# Designing a minibinder against Bacillota sigma-70 region 4

Target sequence: MTRKDYNIENMMVLPEPRRTRARKSEPVTREEAQNAAFAATERRLYQMKLIRARVEDAREELAELENLGVEALRHHSSSLVRLLRPGMRLEPEEIHAAQMAYLRARLAADEREIRKLNVAMECVKDDPYFPSLDMRYMRGMSDQEIAARLACDKTTVARHRKRIVRDLAVRLYGVF

Starting binder, 63 residues: MEITEEEYQQYKEMLARVVEILKELEEDLEEDPDDEELNEEYIEYLQIKAVLLLRIYRYEASQ

Modelled complex:
């Protein structure tokens, strides 16, 4: 009588859904919500450069995996193992399929984020101070450096840049 | 190593459960799309789904 214990070693085990997600605080004042939305918007703008680089990296890895199959796993397999739950033993073709799913999901999420920010920015692109967003958040220039470029006072740059970011925050989060 | 018919039926049940979990996570992500833990969990289940589909297809192709 053959036991099934050796077959159990290859069985996938579904992970449990994570039990607790941190719940957001109860309602805050309107001003607190506006400040949080502003801060989140600035964070997303600062991250756009990183997200765009991540999209290019994902496209390159995806193309490599599609063209070379499991052979491509020899190049960057370490991050693949980290994404799997304990107790899962995978064959090379399964690791390949999992990595493809990971990259496709990450790429879709990152492209969606870029599109959401671009759509919001279309609404403010005709503002005379719109260039300050790219200068500040993508190129890392100070308001003083931006002011030199725009031939105006740095206090004027800061005021208008922040006004535009508040307009974006309203579009992204709906907080007036 | 090929899977047994019992394992195949278990994987089919797991796939149905994974599809339900993904649906719930998609709803949660509509409310909070920037939640890093939700996105990480969603991707993990997508990876599990891909592996389940491959094992199921291999069994069916071998029949």
């Amino acid at each position: 009588m053959t036991r099934k214990d050796y077959n159990i070693e290859n069985m996938m085990v579904l992970p449990e859904p994570r039990r607790t997600r941190a719940r957001k605080s109860e309602p805050v004042t309107r001003e607190e919500a506006q400040n949080a939305a502003f801060a989140a918007t600035e964070r997303r703008l600062y991250q756009m450069k990183l997200i765009r680089a991540r999209v290019e990296d994902a496209r390159e890895e995806l193309a490599e995996l599609e063209n070379l199959g499991v052979e491509a796993l020899r190049h960057h397999s370490s991050s693949l193992v980290r994404l799997l739950r304990p107790g899962m033993r995978l064959e090379p073709e399964e690791i390949h399929a999992a990595q493809m799913a990971y990259l496709r999901a990450r790429l879709a999420a990152d492209e969606r984020e870029i599109r959401k920010l671009n759509v919001a920015m279309e609404c403010v692109k005709d503002d005379p101070y719109f260039p300050s967003l790219d200068m500040r958040y993508m190129r890392g220039m100070s308001d003083q450096e931006i002011a030199a470029r725009l031939a105006c006072d740095k206090t004027t740059v800061a005021r208008h840049r922040k006004r535009i970011v508040r307009d974006l925050a309203v579009r992204l989060y709906g907080v007036f | 190593m090929e899977i047994t018919e019992e394992e195949y039926q278990q994987y089919k049940e797991m796939l149905a459960r994974v599809v339900e979990i993904l649906k719930e996570l998609e709803e949660d992500l509509e409310e909070d799309p920037d939640d890093e833990e939700l996105n990480e969990e969603y991707i993990e289940y997508l990876q599990i789904k891909a592996v389940l589909l491959l094992r199921i297809y291999r069994y069916e192709a071998s029949q």

The target is region 4 of sigma-70 from Bacillota, and the binder meets it with two helices. Helix 1 lies against a target loop carrying Met11, Met12 and Leu14. Helix 2 touches Pro15 and Arg18 of that loop, and also a target helix bearing Glu93, Glu94, Ala97, Ala98 and Tyr102.

Every structure and binding effect described here is computed, not measured. Each variant mutates the best binder so far, called the reference, and is compared with it.

## 1. Leu54Met

Does a more flexible hydrophobic side chain suit position 54 on binder helix 2?

Result: The variant ranks worse. Leu54 rests against target Glu93 and Glu94, and methionine keeps both while adding Ala97. The contacts do not explain the decline, though ordering a flexible side chain may carry a cost.

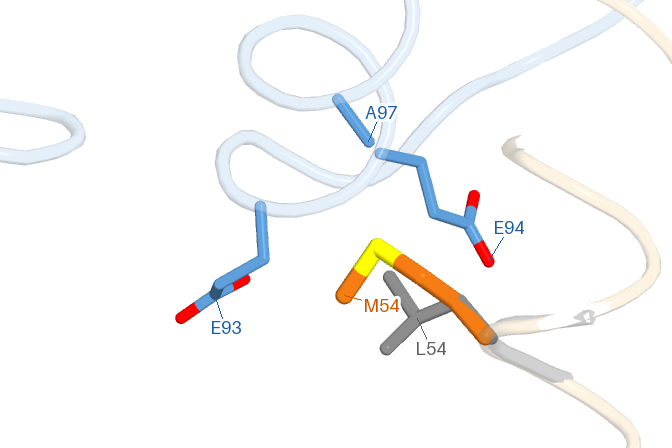
Leu54Met beside target Glu93, Glu94 and Ala97, with the old side chain gray, the new one orange and target residues blue. Only one of the repeated predictions is pictured each time, with dashes for its possible hydrogen bonds; some don't hold up in repeat predictions, and the text doesn't count them.

## 2. Asp32Thr, Glu41Gln, Tyr45Trp, Arg58Tyr

What follows from removing three charges and enlarging an aromatic ring?

Result: Predicted affinity decreases sharply, and the binder has no reliable placement. In the reference, Glu41 hydrogen-bonds to the backbone of target Arg18, Tyr45 to that of Pro15, and Arg58 forms salt bridges with target Glu93 and Glu94. Asp32 has no stable partner. Losing the salt bridges could matter, but the four effects cannot be separated.

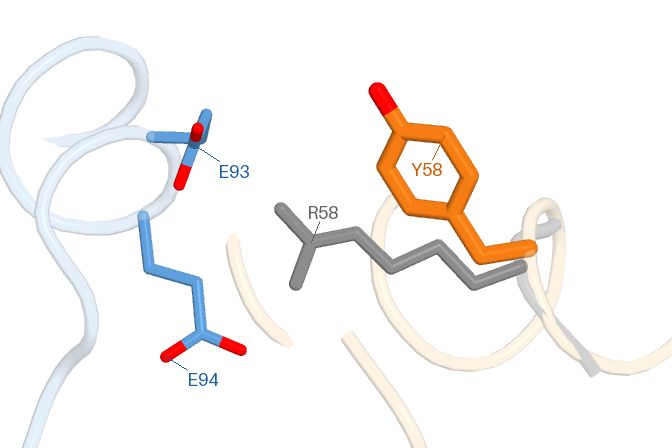
Arg58Tyr overlaid on the reference pose, near target Glu93 and Glu94.

## 3. Glu44Val

How does a small hydrophobic residue compare with an acid midway along helix 2?

Result: The mutation is predicted to be deleterious, and the pose becomes uncertain. Glu44 pairs with target Arg18 and Arg85. Valine cannot balance their charge and is also a poorer helix former, so either property may contribute.

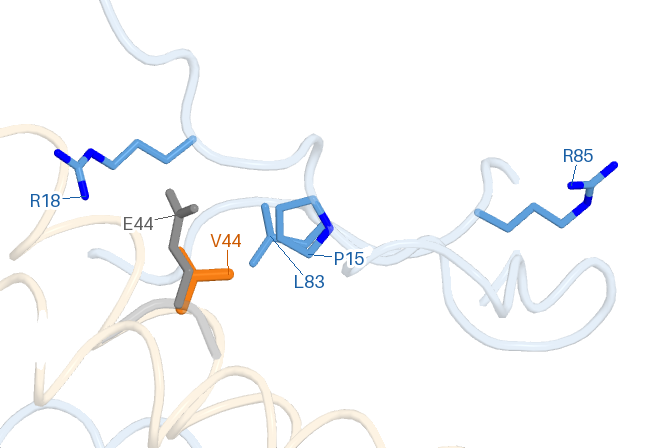
Glu44Val with target Pro15, Arg18, Leu83 and Arg85.

## 4. Tyr45Trp

What does tryptophan do at position 45 when introduced alone?

Result: It ranks better, and this variant becomes the reference. Tyr45 lies on target Pro15 and hydrogen-bonds to its backbone. Tryptophan gives up that bond but covers Leu14, Pro15 and Pro17, and its broad face probably suits the proline rings. Binder Glu44 and Gln47 also gain contact with target Leu83 and Leu80, respectively. Variant 2 shows how companions can mask such a gain.

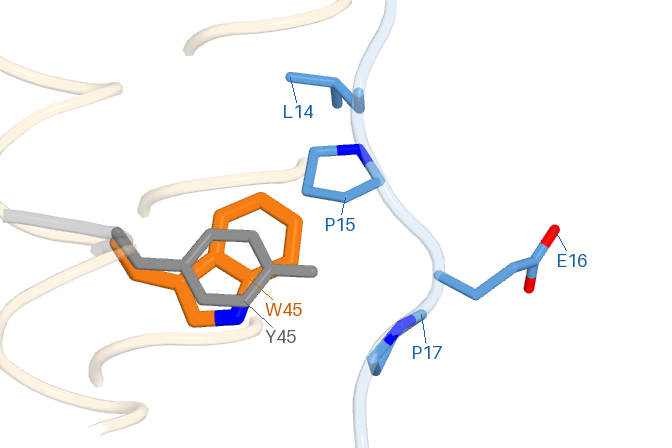
Tyr45Trp against target residues Leu14 to Pro17.

## 5. Met1Tyr, Glu7Arg, Pro33Asp, Glu44Gln

How does the binder respond to changes at its N-terminus, in its connecting loop and on both helices?

Result: The variant ranks far worse and adopts a different pose. Arg7 pairs with target Glu9, whereas Glu7 lay on Met11. Gln44 only grazes target Lys4, replacing the Arg18 salt bridge and the Leu83 contact. Position 1 loses target Glu91, and position 33 its faint touch on Lys116. Removing the acid at 44 echoes variant 3, but is not isolated here.

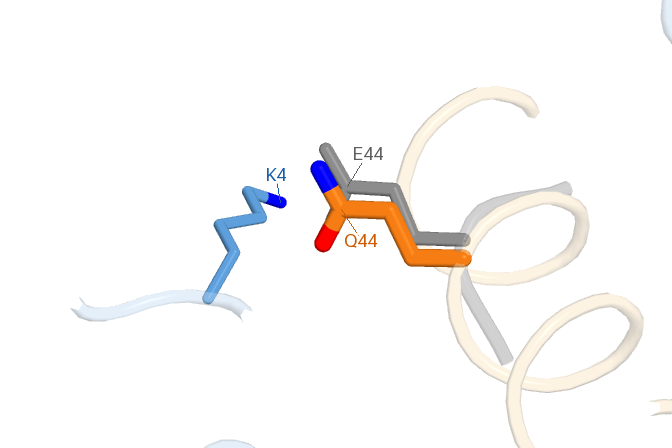
Glu44Gln near target Lys4, with the reference binder overlaid on the variant's pose.

## 6. Glu40Val, Glu41Tyr, Ala50Leu, Val51Leu

What happens when helix 2 becomes more hydrophobic at four positions?

Result: The set is predicted to be very harmful, leaving no dependable pose. Both glutamates engage target Arg18 in the reference, while Ala50 sits against target Ala97 and Val51 against Met12 and Glu94. Lost polar contacts and crowding by the leucines are both plausible causes.

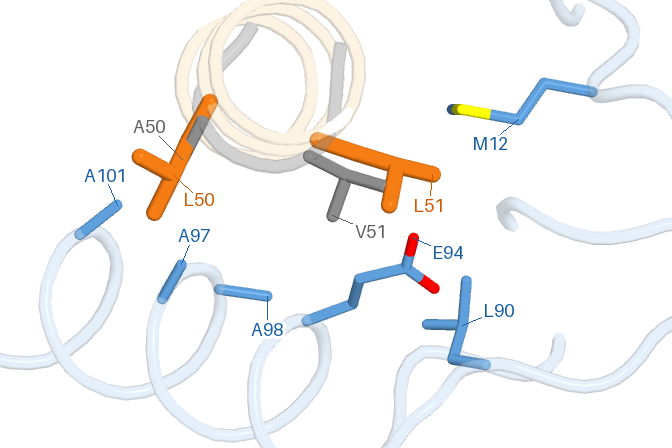
Val51Leu and Ala50Leu overlaid on the reference pose, near target Met12, Leu90, Glu94 and Ala97.

## 7. Leu25Ile, Leu46Arg, Gln47Leu, Leu54Gly

What is the effect of exchanging three leucines and a glutamine?

Result: Predicted affinity decreases steeply, with no trustworthy pose. Gln47 normally touches target Leu80, Leu83, Ala98 and Tyr102 and hydrogen-bonds to the Ala98 backbone, a bond that a leucine side chain cannot make. Glycine at 54 removes the side chain facing target Glu93 and Glu94 and may loosen the helix. Leu46 only brushes target Ala101 and Ala105, and Leu25 has no lasting contact. The blame cannot be assigned to one mutation.

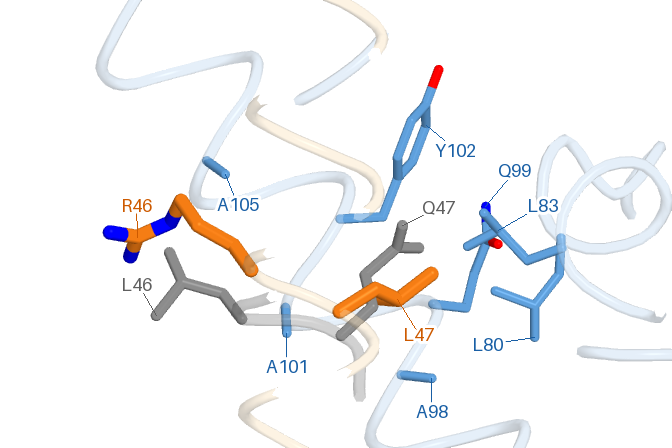
Gln47Leu and Leu46Arg with target Leu80, Leu83, Ala98, Ala101 and Tyr102.

## 8. Val51Lys

Position 51 lies next to target Glu94, so how does a positive charge fare there?

Result: Lysine ranks far worse, and the binder cannot be placed with confidence. Val51 also touches target Met12, which suggests a largely nonpolar spot. Burying a charge there probably costs more than a nearby acid can repay.

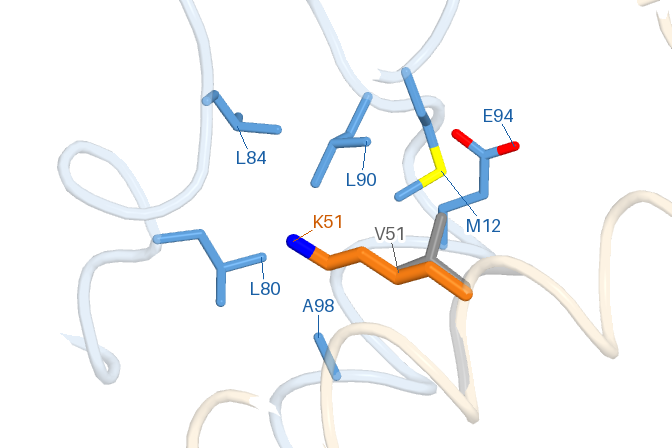
Val51Lys overlaid on the reference pose, among target Met12, Leu84, Leu90 and Glu94.

## 9. Met14Tyr, Glu41Val, Glu44Tyr, Ala50Tyr

How do three tyrosines and a valine behave at the interface?

Result: Together they are predicted to be strongly deleterious, and no clear pose emerges. The mutations replace two acids facing target Arg18. They also put rings where Met14 meets target Met12 and Leu14, and where little Ala50 meets Ala97. Charge, bulk or both could be responsible.

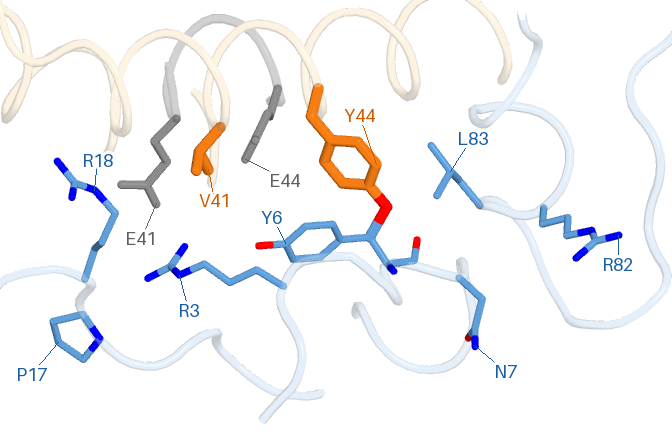
Glu44Tyr and Glu41Val with target Pro17, Arg18, Arg82 and Leu83.

## 10. Leu25Met, Asp34Glu, Ile48Val, Ala50Asp

What comes of three conservative swaps and a new acid at position 50?

Result: The variant ranks far worse, and its placement is uncertain. In the reference, Ile48 touches target Pro15 and Leu83, Asp34 lies near the like-charged target Glu113, and Leu25 makes no steady contact. Asp50 is a natural suspect because it would press a charge against nonpolar target Ala97, but it is not tested alone.

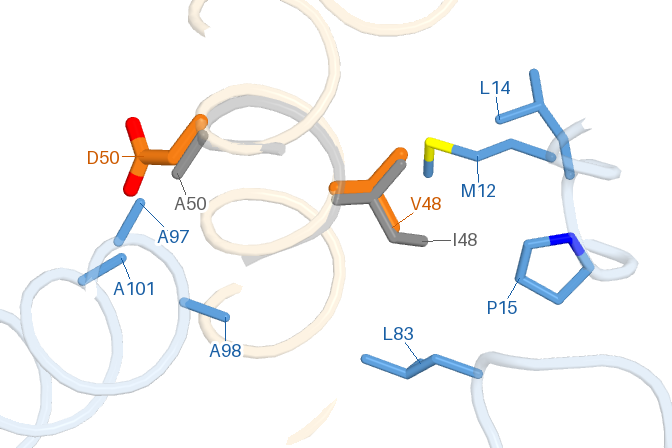
Ala50Asp and Ile48Val overlaid on the reference pose, near target Pro15, Leu83 and Ala97.

## 11. Arg17Ala, Ile21Leu, Pro33His, Asp35Glu

What happens when helix 1 and the connecting loop change together?

Result: Predicted affinity decreases as the pose shifts. Position 17 moves from target Leu14 to Pro15, and position 21 from Pro17 to Arg18. His33 and Glu35 have no stable partners. Glu41 gains a salt bridge with target Arg18, but binder Glu7 and Gln10 leave target Met11, and Val18 leaves Leu14. The reduced packing along helix 1 probably outweighs the new bridge.

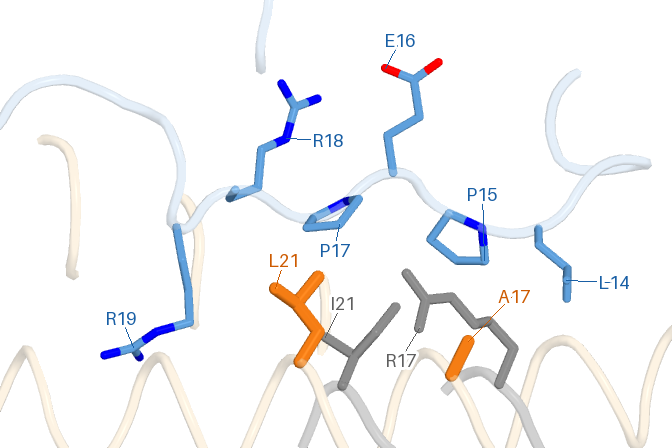
Ile21Leu and Arg17Ala along the target loop from Leu14 to Arg19.

## 12. Trp45Phe

How does phenylalanine compare with tryptophan on the target's prolines?

Result: The mutation is predicted to be very harmful. Of target Leu14, Pro15 and Pro17, phenylalanine keeps only Pro15. The pose shifts, separating binder Glu7 and Gln10 from target Met11, and Glu44 from Leu83. Aromaticity alone seems insufficient, since phenylalanine has neither tryptophan's breadth nor tyrosine's hydrogen-bonding hydroxyl.

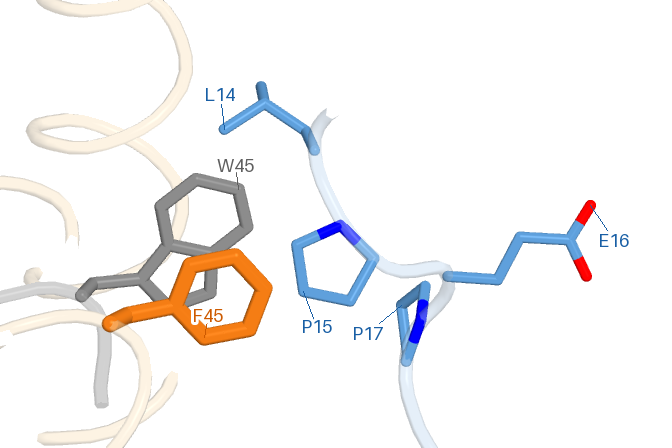
Trp45Phe against target residues Leu14 to Pro17.

## 13. Arg17Lys, Trp45Leu, Leu46Lys, Arg58Tyr

What follows from two new lysines, a leucine at 45 and a tyrosine at 58?

Result: This combination ranks far worse and yields no convincing pose. It removes the large ring from the target's prolines and the charge that pairs with target Glu93 and Glu94. It also alters Arg17, which lies on target Leu14, and the peripheral Leu46. Variant 12 makes the loss of tryptophan a likely contributor.

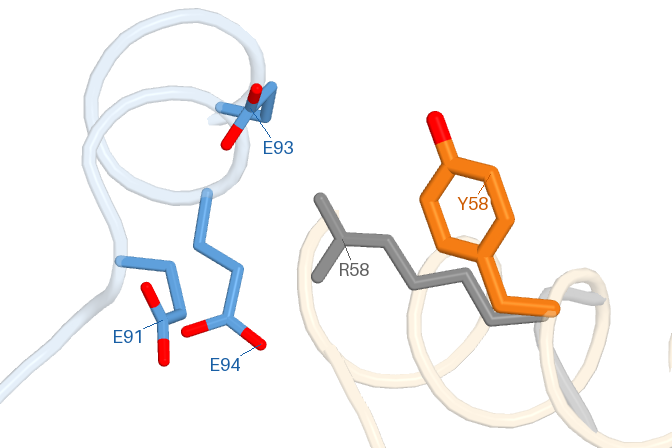
Arg58Tyr overlaid on the reference pose, near target Glu91, Glu93 and Glu94.

## 14. Leu25Gln

Does polarity matter at position 25 on helix 1?

Result: The change is predicted to be neutral, so the reference keeps Leu25. Neither side chain holds a steady contact with the target, which probably explains the tolerance. Binder Glu44 loses its touch on target Leu83 at no evident cost.

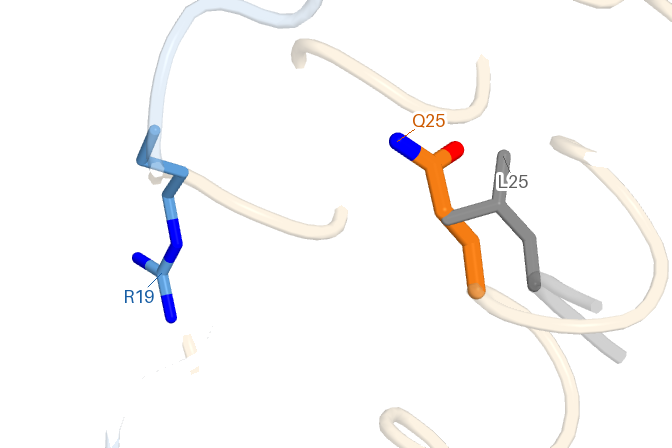
Leu25Gln near target Arg19.

## 15. Ile43Leu

What does moving a side-chain branch do at position 43?

Result: Leucine is predicted to be beneficial and joins Trp45 in the reference. Both isomers touch target Tyr102, Ala105 and Arg106, while binder Met14 gains contact with target Met11. These contacts offer little explanation. Leucine, unbranched at its beta carbon, may simply sit more comfortably in the helix.

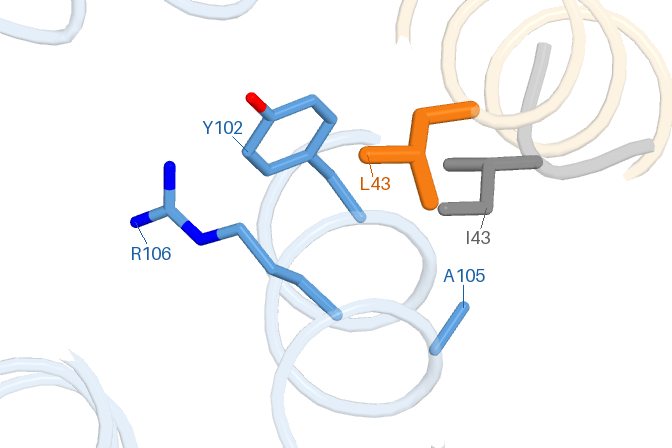
Ile43Leu against target Tyr102, Ala105 and Arg106.

## 16. Met14Gln, Leu43Ala, Ile48Val, Val51Ile

What happens when position 14 turns polar and three side chains on helix 2 change size?

Result: Predicted affinity increases, and all four mutations are kept. Ile51 adds target Val81 and Ala98 to valine's contacts with Met12, Leu90 and Glu94, apparently filling the pocket more fully. Position 48 moves from target Pro15 to Leu83 and Leu84. Gln14 trades target Met11 for Met12, hydrogen-bonding to its backbone, and retains Leu14. Ala43 keeps target Tyr102 and Arg106 but loses Ala105. Binder Asp34 gains a salt bridge with target Arg44, though it also nears the like-charged Glu113. No single mutation can take the credit.

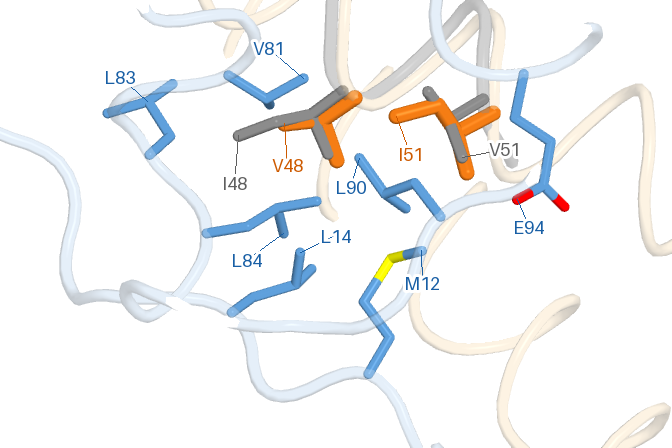
Val51Ile and Ile48Val among target Met12, Val81, Leu83, Leu84, Leu90 and Glu94.

## The final design

Variant 16 is the best overall, ranking far better than the start with a confidently predicted interface. Its net mutations are Met14Gln, Ile43Ala, Tyr45Trp, Ile48Val and Val51Ile.

Final sequence: MEITEEEYQQYKEQLARVVEILKELEEDLEEDPDDEELNEEYAEWLQVKAILLLRIYRYEASQ

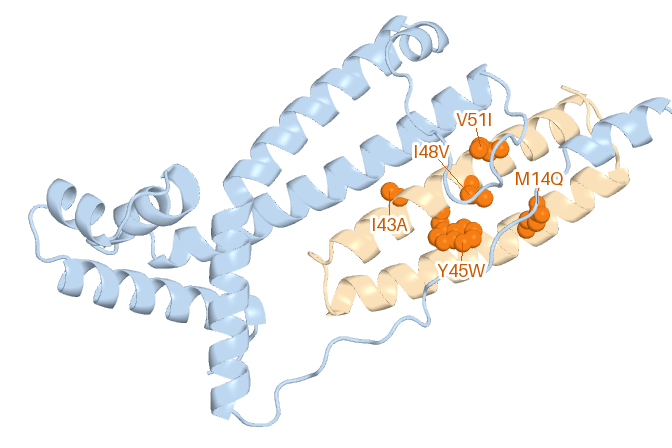
The final complex, with the target pale blue, the binder pale orange and side chains that differ from the start as orange spheres.

## What this target wants

The predictions favor a hydrophobic center on binder helix 2. Position 45 does best with tryptophan on the target's proline-rich loop. Position 51 suits a nonpolar residue such as isoleucine, facing target Met12, Val81 and Leu90, with Val48 alongside on Leu83 and Leu84. Position 43 accommodates leucine or, in the final combination, alanine.

Around this center, the favored design uses polar partners. Gln14 reaches the backbone of target Met12. Glu40, Glu41 and Glu44 pair with target Arg106, Arg21 and Arg82 in the final model, while Arg55 and Arg58 meet the acidic patch of target Glu93 and Glu94. Among these, only the acid at 44 is tested alone.

The predictions disfavor lysine at 51, phenylalanine at 45, valine at 44 and methionine at 54. They also suggest keeping Ala50, Gln47 and Arg58, though the evidence for those comes only from combined mutations.